# Redesigning a nanobody against an Arthrobacter DUF427 protein

The target is a DUF427 domain-containing protein from Arthrobacter.

Target sequence: MPKAVWNNQVIAESATTVLVEGNHYFPKDSVKEEFFRPSPTQTTCPWKGQAHYVTLEADGKQSVDAGWFYPQPKDAAQNIKDHYAFWRDVVVTD

Starting nanobody, numbered sequentially along the chain: QVQLVESGGALVQPGGSLRLSCAASGFTLSDSIMRWYRQAPGKEREWVAGMMSIGDLTSYEDSVKGRFTISRDDARNTVYLQMNSLKPEDTAVYYCNVYRGRNYWGQGTQVTVSS

Predicted structure:
């Protein structure tokens, strides 16, 4: 079962992730949003659309822009709408 | 199938520079998030730098920002870590990493910064 671990804690875990370009996209209801903080960072993918980012925070530690999601994906990426993927110091395992 | 091989580690003086290489096989770099980690003696492995699959977004651990640069050469299927202004606290074994159904790690390359 795919899971995302940060700061020695499981921050997302789901059997129903969508795997796109080697990244697990976790359903919104499978992430622990208490670790999320807003971020103004956005990037644009030519076929997925505009990615929005979240910062992880816990126990006085931060990981800036460690998660991303597509709230309004383009047609080819509707299957990951409001799903979260992680990078930086987040370890994703299956 | 998936393999990562790091190289380029050496003994250098403080203030020196090194370029590490991670030769990848069994997958295409341009579709993957590539990461560098390091592990100093007696310490936990820590994330150092990452590069998003689209190639224009990079991110760095605070202590290496401005000194280290991650890059890739898609034609050679190789990821680099350019390390400038090296300090003794940069001494560690450096690993590259990719997730493709599981985590893959190289065997690591030793960087030692000492006068």
């Amino acid at each position: 079962m795919p899971k995302a671990v940060w700061n020695n804690q499981v921050i997302a875990e789901s059997a129903t992730t969508v795997l796109v370009e080697g990244n697990h996209y976790f359903p919104k209801d499978s992430v622990k949003e208490e670790f999320f903080r807003p971020s103004p960072t956005q990037t644009t993918c030519p076929w997925k659309g505009q990615a929005h980012y979240v910062t992880l925070e816990a126990d006085g530690k931060q990981s800036v822009d460690a998660g991303w999601f597509y709230p309004q994906p383009k047609d080819a990426a509707q299957n990951i709408k409001d799903h979260y993927a992680f990078w930086r110091d987040v370890v994703v395992t299956d | 199938q998936v393999q990562l091989v790091e190289s380029g580690g050496a003994l250098v003086q403080p203030g020196g520079s090194l370029r590490l290489s991670c030769a990848a096989s069994g997958f295409t770099l341009s579709d993957s998030i590539m990461r560098w980690y390091r592990q100093a003696p007696g310490k936990e492995r820590e994330w150092v730098a990452g590069m998003m699959s689209i190639g224009d977004l990079t991110s760095y651990e605070d202590s290496v920002k401005g000194r280290f640069t991650i890059s890739r050469d898609d034609a050679r299927n190789t990821v680099y870590l350019q390390m400038n202004s090296l300090k003794p606290e940069d001494t560690a074994v450096y690993y590259c990493n990719v997730y493709r159904g599981r985590n893959y790690w190289g065997q690591g390359t030793q960087v030692t910064v000492s006068s």

All the structures and binding effects described here are computed, and none is measured.

## 1. I33L

With I33L in the nanobody's CDR1 loop, the design ranks lower than its parent, the starting sequence. I33 rests against the target's W68 and W87, whereas the leucine version has no reliably predicted binding position. Leucine is similarly hydrophobic but branches farther from the backbone, so shape may matter here. The parent stays.

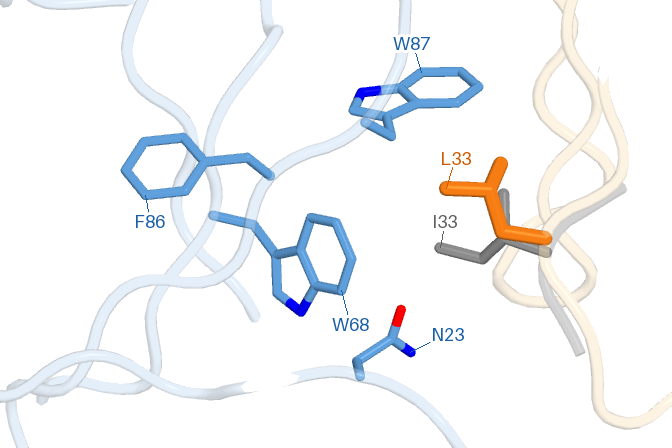
I33L beside target N23, W68, F86 and W87, with the old side chain in gray, the new one in orange and target residues in blue. In every panel, a dashed line is a polar contact in that particular model; only those that persist from model to model count as bonds in the text.

## 2. I33L + L57I

Pairing I33L with L57I in CDR2 also ranks below the parent. The binder's L57 normally lies against target Y53 and W87, so both substitutions reshape side chains that meet the same aromatic patch. The predicted complex is too uncertain to show new contacts, and the effect of L57I itself is unclear. Neither is kept.

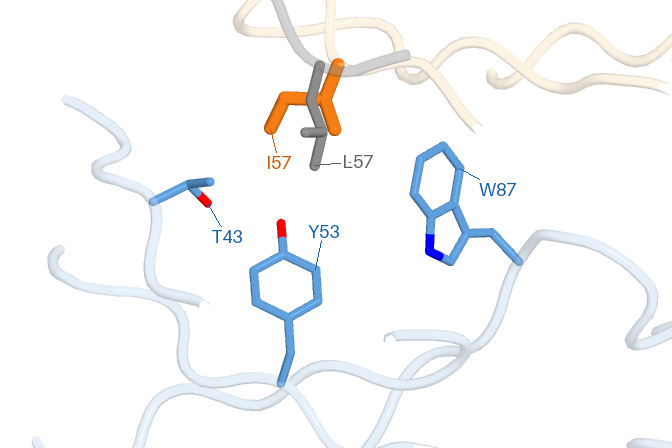
L57I with target T43, Y53 and W87.

## 3. S32M + G50F

The design carrying S32M + G50F ranks lower and is set aside. In the parent, S32 in CDR1 has no consistent contact with the target, and G50 in CDR2 just grazes target W87. A phenyl ring may need more room than the glycine site offers, but the variant cannot be placed with confidence, and the methionine could also be responsible.

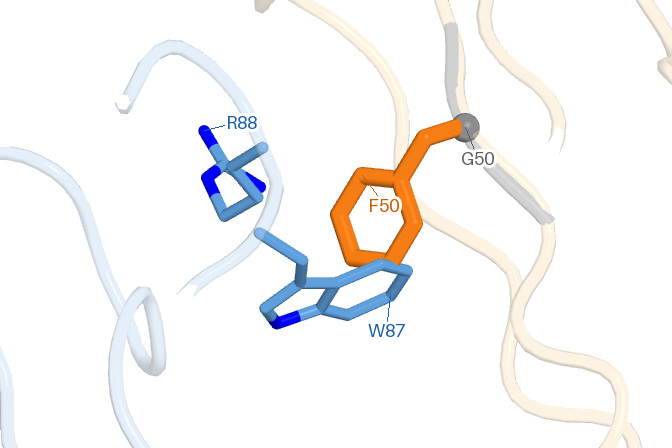
G50F near target W87 and R88, with the variant laid onto the parent's pose.

## 4. Y99F

Y99F, in CDR3, ranks higher and becomes the new parent. The binder's tyrosine sits against target H24 and V92 and forms a hydrogen bond to H24. Phenylalanine gives up that bond while keeping the ring against both residues. The ring therefore seems to be the useful part: a hydroxyl pays a price for leaving water, and its hydrogen bond may not repay it here.

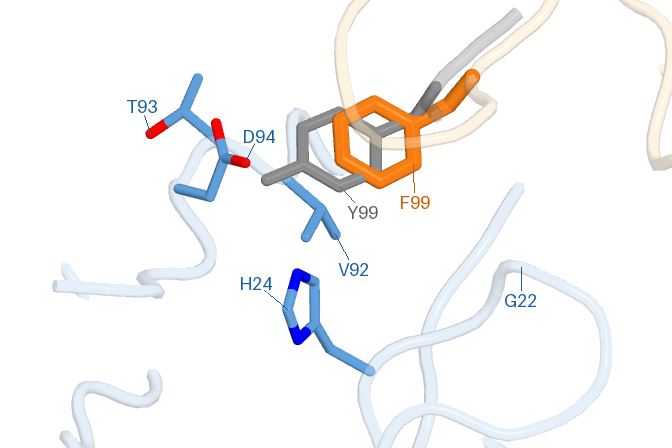
Y99F among target G22, H24, V92, T93 and D94.

## 5. T58S

T58S leaves the ranking about where it is, so the parent keeps its threonine. Either residue at this CDR2 position makes only glancing contact with target W87. Serine retains the hydroxyl and drops a methyl group that apparently contributes little.

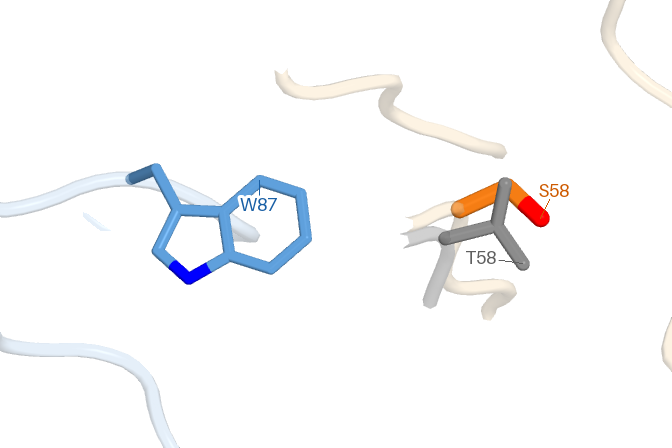
T58S next to target W87.

## 6. M52F + F99T

Together, M52F + F99T rank far lower, and both are dropped. The parent's flexible M52, in CDR2, fits against target Y53, W68 and W87, while its F99 covers target H24 and V92. No dependable pose emerges for the variant. A rigid ring at 52 might crowd the aromatic patch, and threonine at 99 is probably too short to replace a ring, but the two effects cannot be separated.

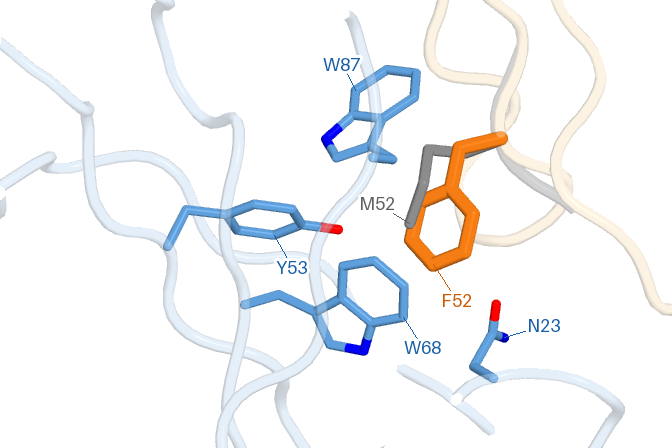
M52F with target N23, Y53, W68 and W87.

## 7. I33W

Substituting tryptophan, I33W, gives a design that ranks lower than the parent. Isoleucine's contacts with target W68 and W87 give way to an uncertain binding arrangement. Aromatic neighbours do not guarantee room for another ring, and the large indole may simply be too bulky. The parent is unchanged.

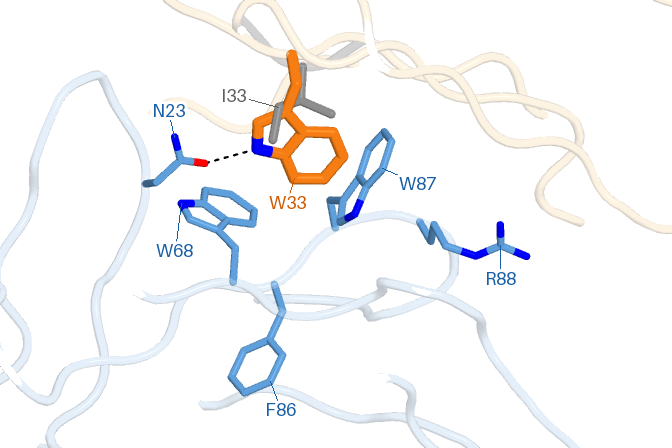
I33W beside target N23, W68, F86, W87 and R88.

## 8. I33R + L57E

I33R + L57E ranks far below the parent and is discarded. The original hydrophobic side chains together cover target Y53, W68 and W87, and with charges in their place the prediction no longer settles on a pose. A likely reason is the cost of stripping water from charged groups to press them against a largely nonpolar surface, though either substitution could dominate.

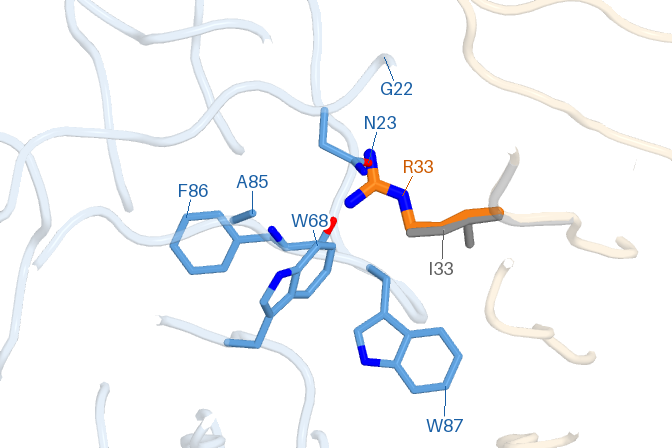
I33R laid onto the parent's pose, near target residues including W68, F86 and W87.

## 9. G50K + S59L

The CDR2 pair G50K + S59L ranks far lower, leaving the parent in place. Binder S59 nestles against target W87 and R88 and hydrogen-bonds to R88, while binder G50 lies at the edge of W87. Leucine has no hydroxyl to offer, and lysine brings bulk and positive charge near the target's arginine. Either could hurt, but the variant's placement is too doubtful to tell.

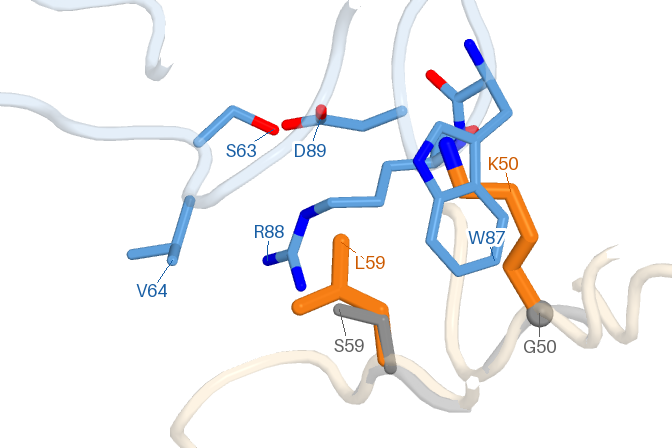
G50K + S59L laid onto the parent's pose, with target S63, V64, W87, R88 and D89.

## 10. I33L + M34L

The CDR1 pair I33L + M34L ranks far higher and takes over as parent. Binder L33 keeps isoleucine's contact with target W87 but loses the one with W68. Position 34 makes no lasting contact before or after. Over in CDR3, the backbone of binder G101 gains a hydrogen bond to target H24.

Residue 34 usually points into a nanobody's core, so leucine there may adjust how the loops sit. However, design 1, where I33L alone ranks lower, also has Y99 in place of F99. Leucine's value at 33 seems to depend on its surroundings, and the gain cannot be assigned to M34L alone.

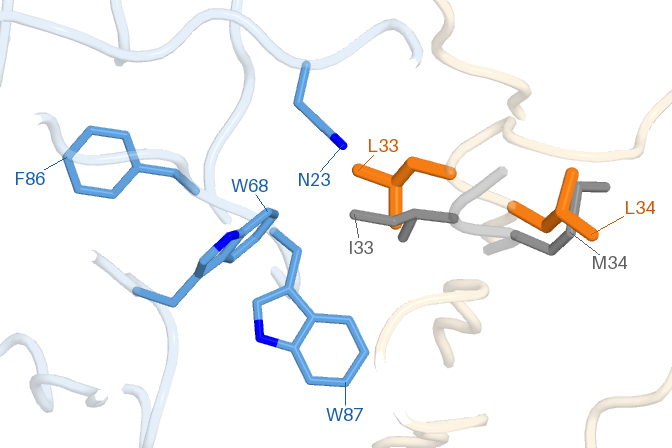
I33L + M34L with target N23, W68, F86 and W87.

## 11. L57Q + R100H

With L57Q + R100H, the design ranks lower and is not carried forward. Binder L57 lies against target T43, Y53 and W87; glutamine stays against T43 and hydrogen-bonds to T43 and Y53, but loses W87. In CDR3, H100 settles against target G22, where arginine only skims E21 and G22. Binder I54 also picks up a contact with target E21. The new hydrogen bonds may not make up for the lost hydrophobic packing, although the histidine could share the blame.

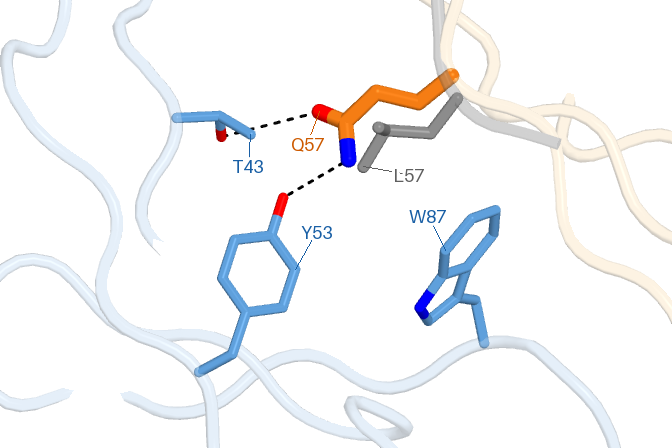
L57Q beside target T43, Y53 and W87.

## 12. G50E + F99Y

G50E + F99Y ranks far lower, so the parent stands. The variant has no trustworthy pose to compare with the parent, where G50 brushes target W87 and F99 meets target H24 and V92. Restoring tyrosine reverses the favorable substitution of design 4, and glutamate puts a charge into what may be a tight space. Large residues at binder position 50 keep appearing in lower-ranked designs, though always with a second substitution.

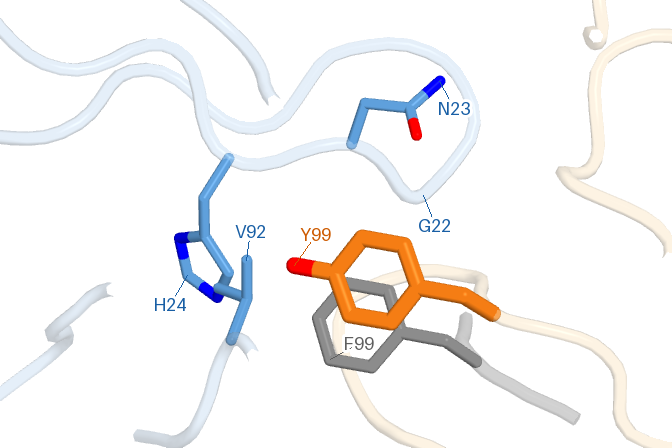
F99Y with target G22, N23, H24 and V92.

## 13. R100Q + R102K

Replacing two CDR3 arginines through R100Q + R102K ranks lower, and neither substitution is kept. Binder position 100 goes from faint contact with target E21 and G22 to faint contact with G22 alone, while 102 remains just within reach of target D94. Losing a positive charge near acidic residues might matter, but these small contact changes do not explain the result.

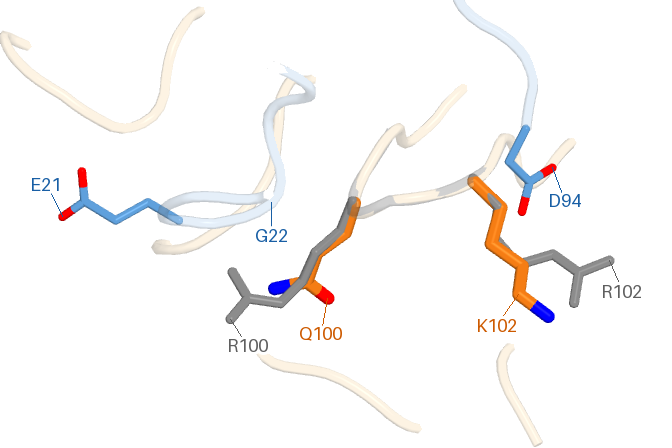
R100Q + R102K near target E21, G22 and D94.

## 14. I54P

I54P, in CDR2, ranks below the parent. The binder's isoleucine leans on target W68, whereas proline only grazes target E21, and binder L57 also loses touch with target T43. Proline has a shorter reach and restricts the backbone, so it may both uncover the tryptophan and bend the loop. I54 stays.

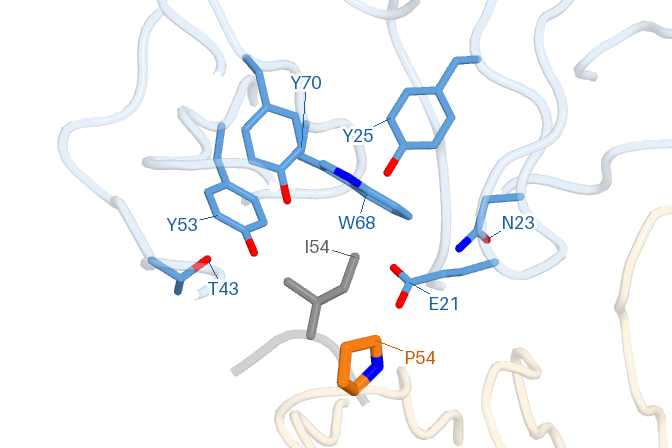
I54P among target residues including E21, T43, Y53 and W68.

## 15. M52I + R100N

M52I + R100N ranks higher, and both substitutions pass into the parent. Binder I52 meets target W68 and W87 as methionine does, and N100 stays at the fringe of target E21 and G22. Binder L57 loses its contact with target T43, which thus appears dispensable. Isoleucine has less flexibility to give up on binding than methionine, a possible advantage, but the contacts reveal neither the cause of the gain nor which substitution supplies it.

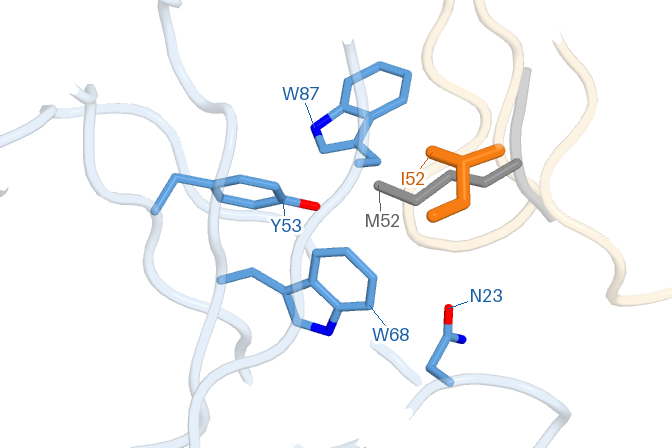
M52I with target N23, Y53, W68 and W87.

## 16. T58I

The T58I design ranks higher and becomes the parent. Isoleucine, like threonine, is only marginally in contact with target W87. Elsewhere, binder D31 stops pressing against target E21, which might ease repulsion between the two acids. Since serine at 58 makes little difference, added hydrophobic bulk could also be steadying the binder locally, but the direct contacts offer no explanation.

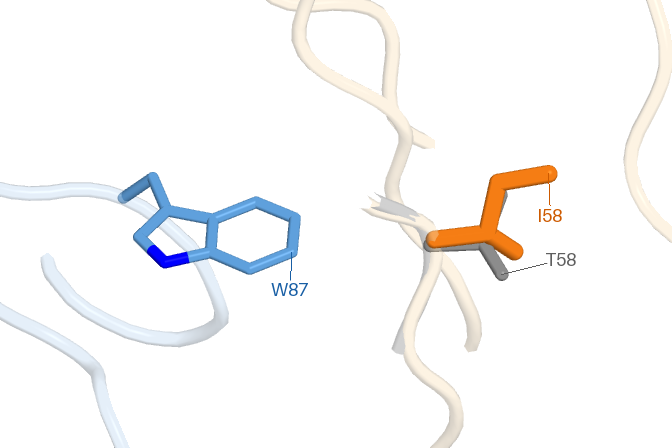
T58I next to target W87.

## 17. R102H

R102H ranks about level with the parent, which is retained. The binder's arginine scarcely reaches target D94, while histidine sits against it and forms a hydrogen bond. That bond may add little at an edge where water competes for it, or it may just offset the loss of arginine's charge.

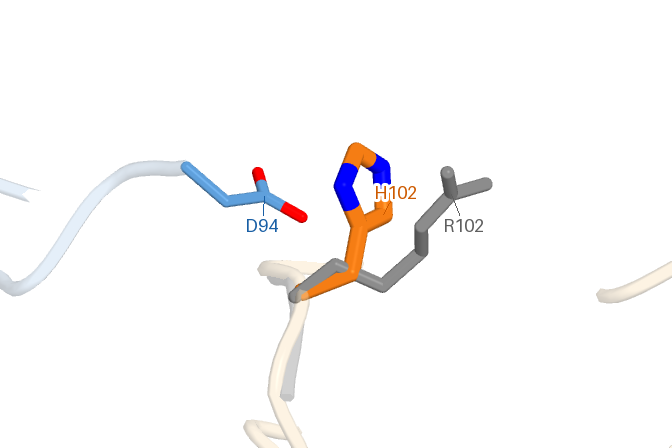
R102H next to target D94.

## The final design and what the target favors

The best design overall is design 16, which carries I33L + M34L + M52I + T58I + Y99F + R100N. It ranks far higher than the starting nanobody and has a confidently predicted interface.

Final sequence: QVQLVESGGALVQPGGSLRLSCAASGFTLSDSLLRWYRQAPGKEREWVAGMISIGDLISYEDSVKGRFTISRDDARNTVYLQMNSLKPEDTAVYYCNVFNGRNYWGQGTQVTVSS

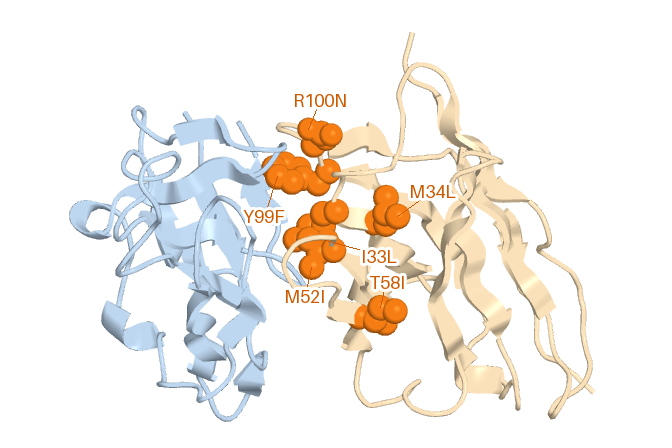
The final complex, with the target in pale blue, the binder in pale orange and side chains that differ from the start as orange spheres.

The predictions favor medium-sized aliphatic side chains over the target's aromatic patch of Y53, W68 and W87. The binder supplies them with L33, I52, I54 and L57, with I58 preferred at the margin. Context matters, since L33 comes out ahead only alongside L34 and F99. Against target H24 and V92, the preferred residue is phenylalanine at binder position 99.

Polar contacts frame this packing. Binder R35 hydrogen-bonds to the target backbone at R88 and V90, binder W47 and S59 engage target R88, and binder N103 bonds to the backbone of target V92. The backbone of binder G101 bonds to target G22 and H24. Of these binder residues only S59 is ever varied, so the case for keeping them rests mainly on the modelled structure.

The predictions argue against tryptophan at binder position 33 and proline at 54. With less certainty, because the substitutions come in pairs, they also disfavor charges at 33 and 57, glutamine at 57, a ring at 52, large residues at 50, leucine at 59 and a small residue at 99. An extra side-chain hydrogen bond is no assurance of better predicted binding; the favored designs keep the aromatic patch covered with hydrophobic side chains that fit.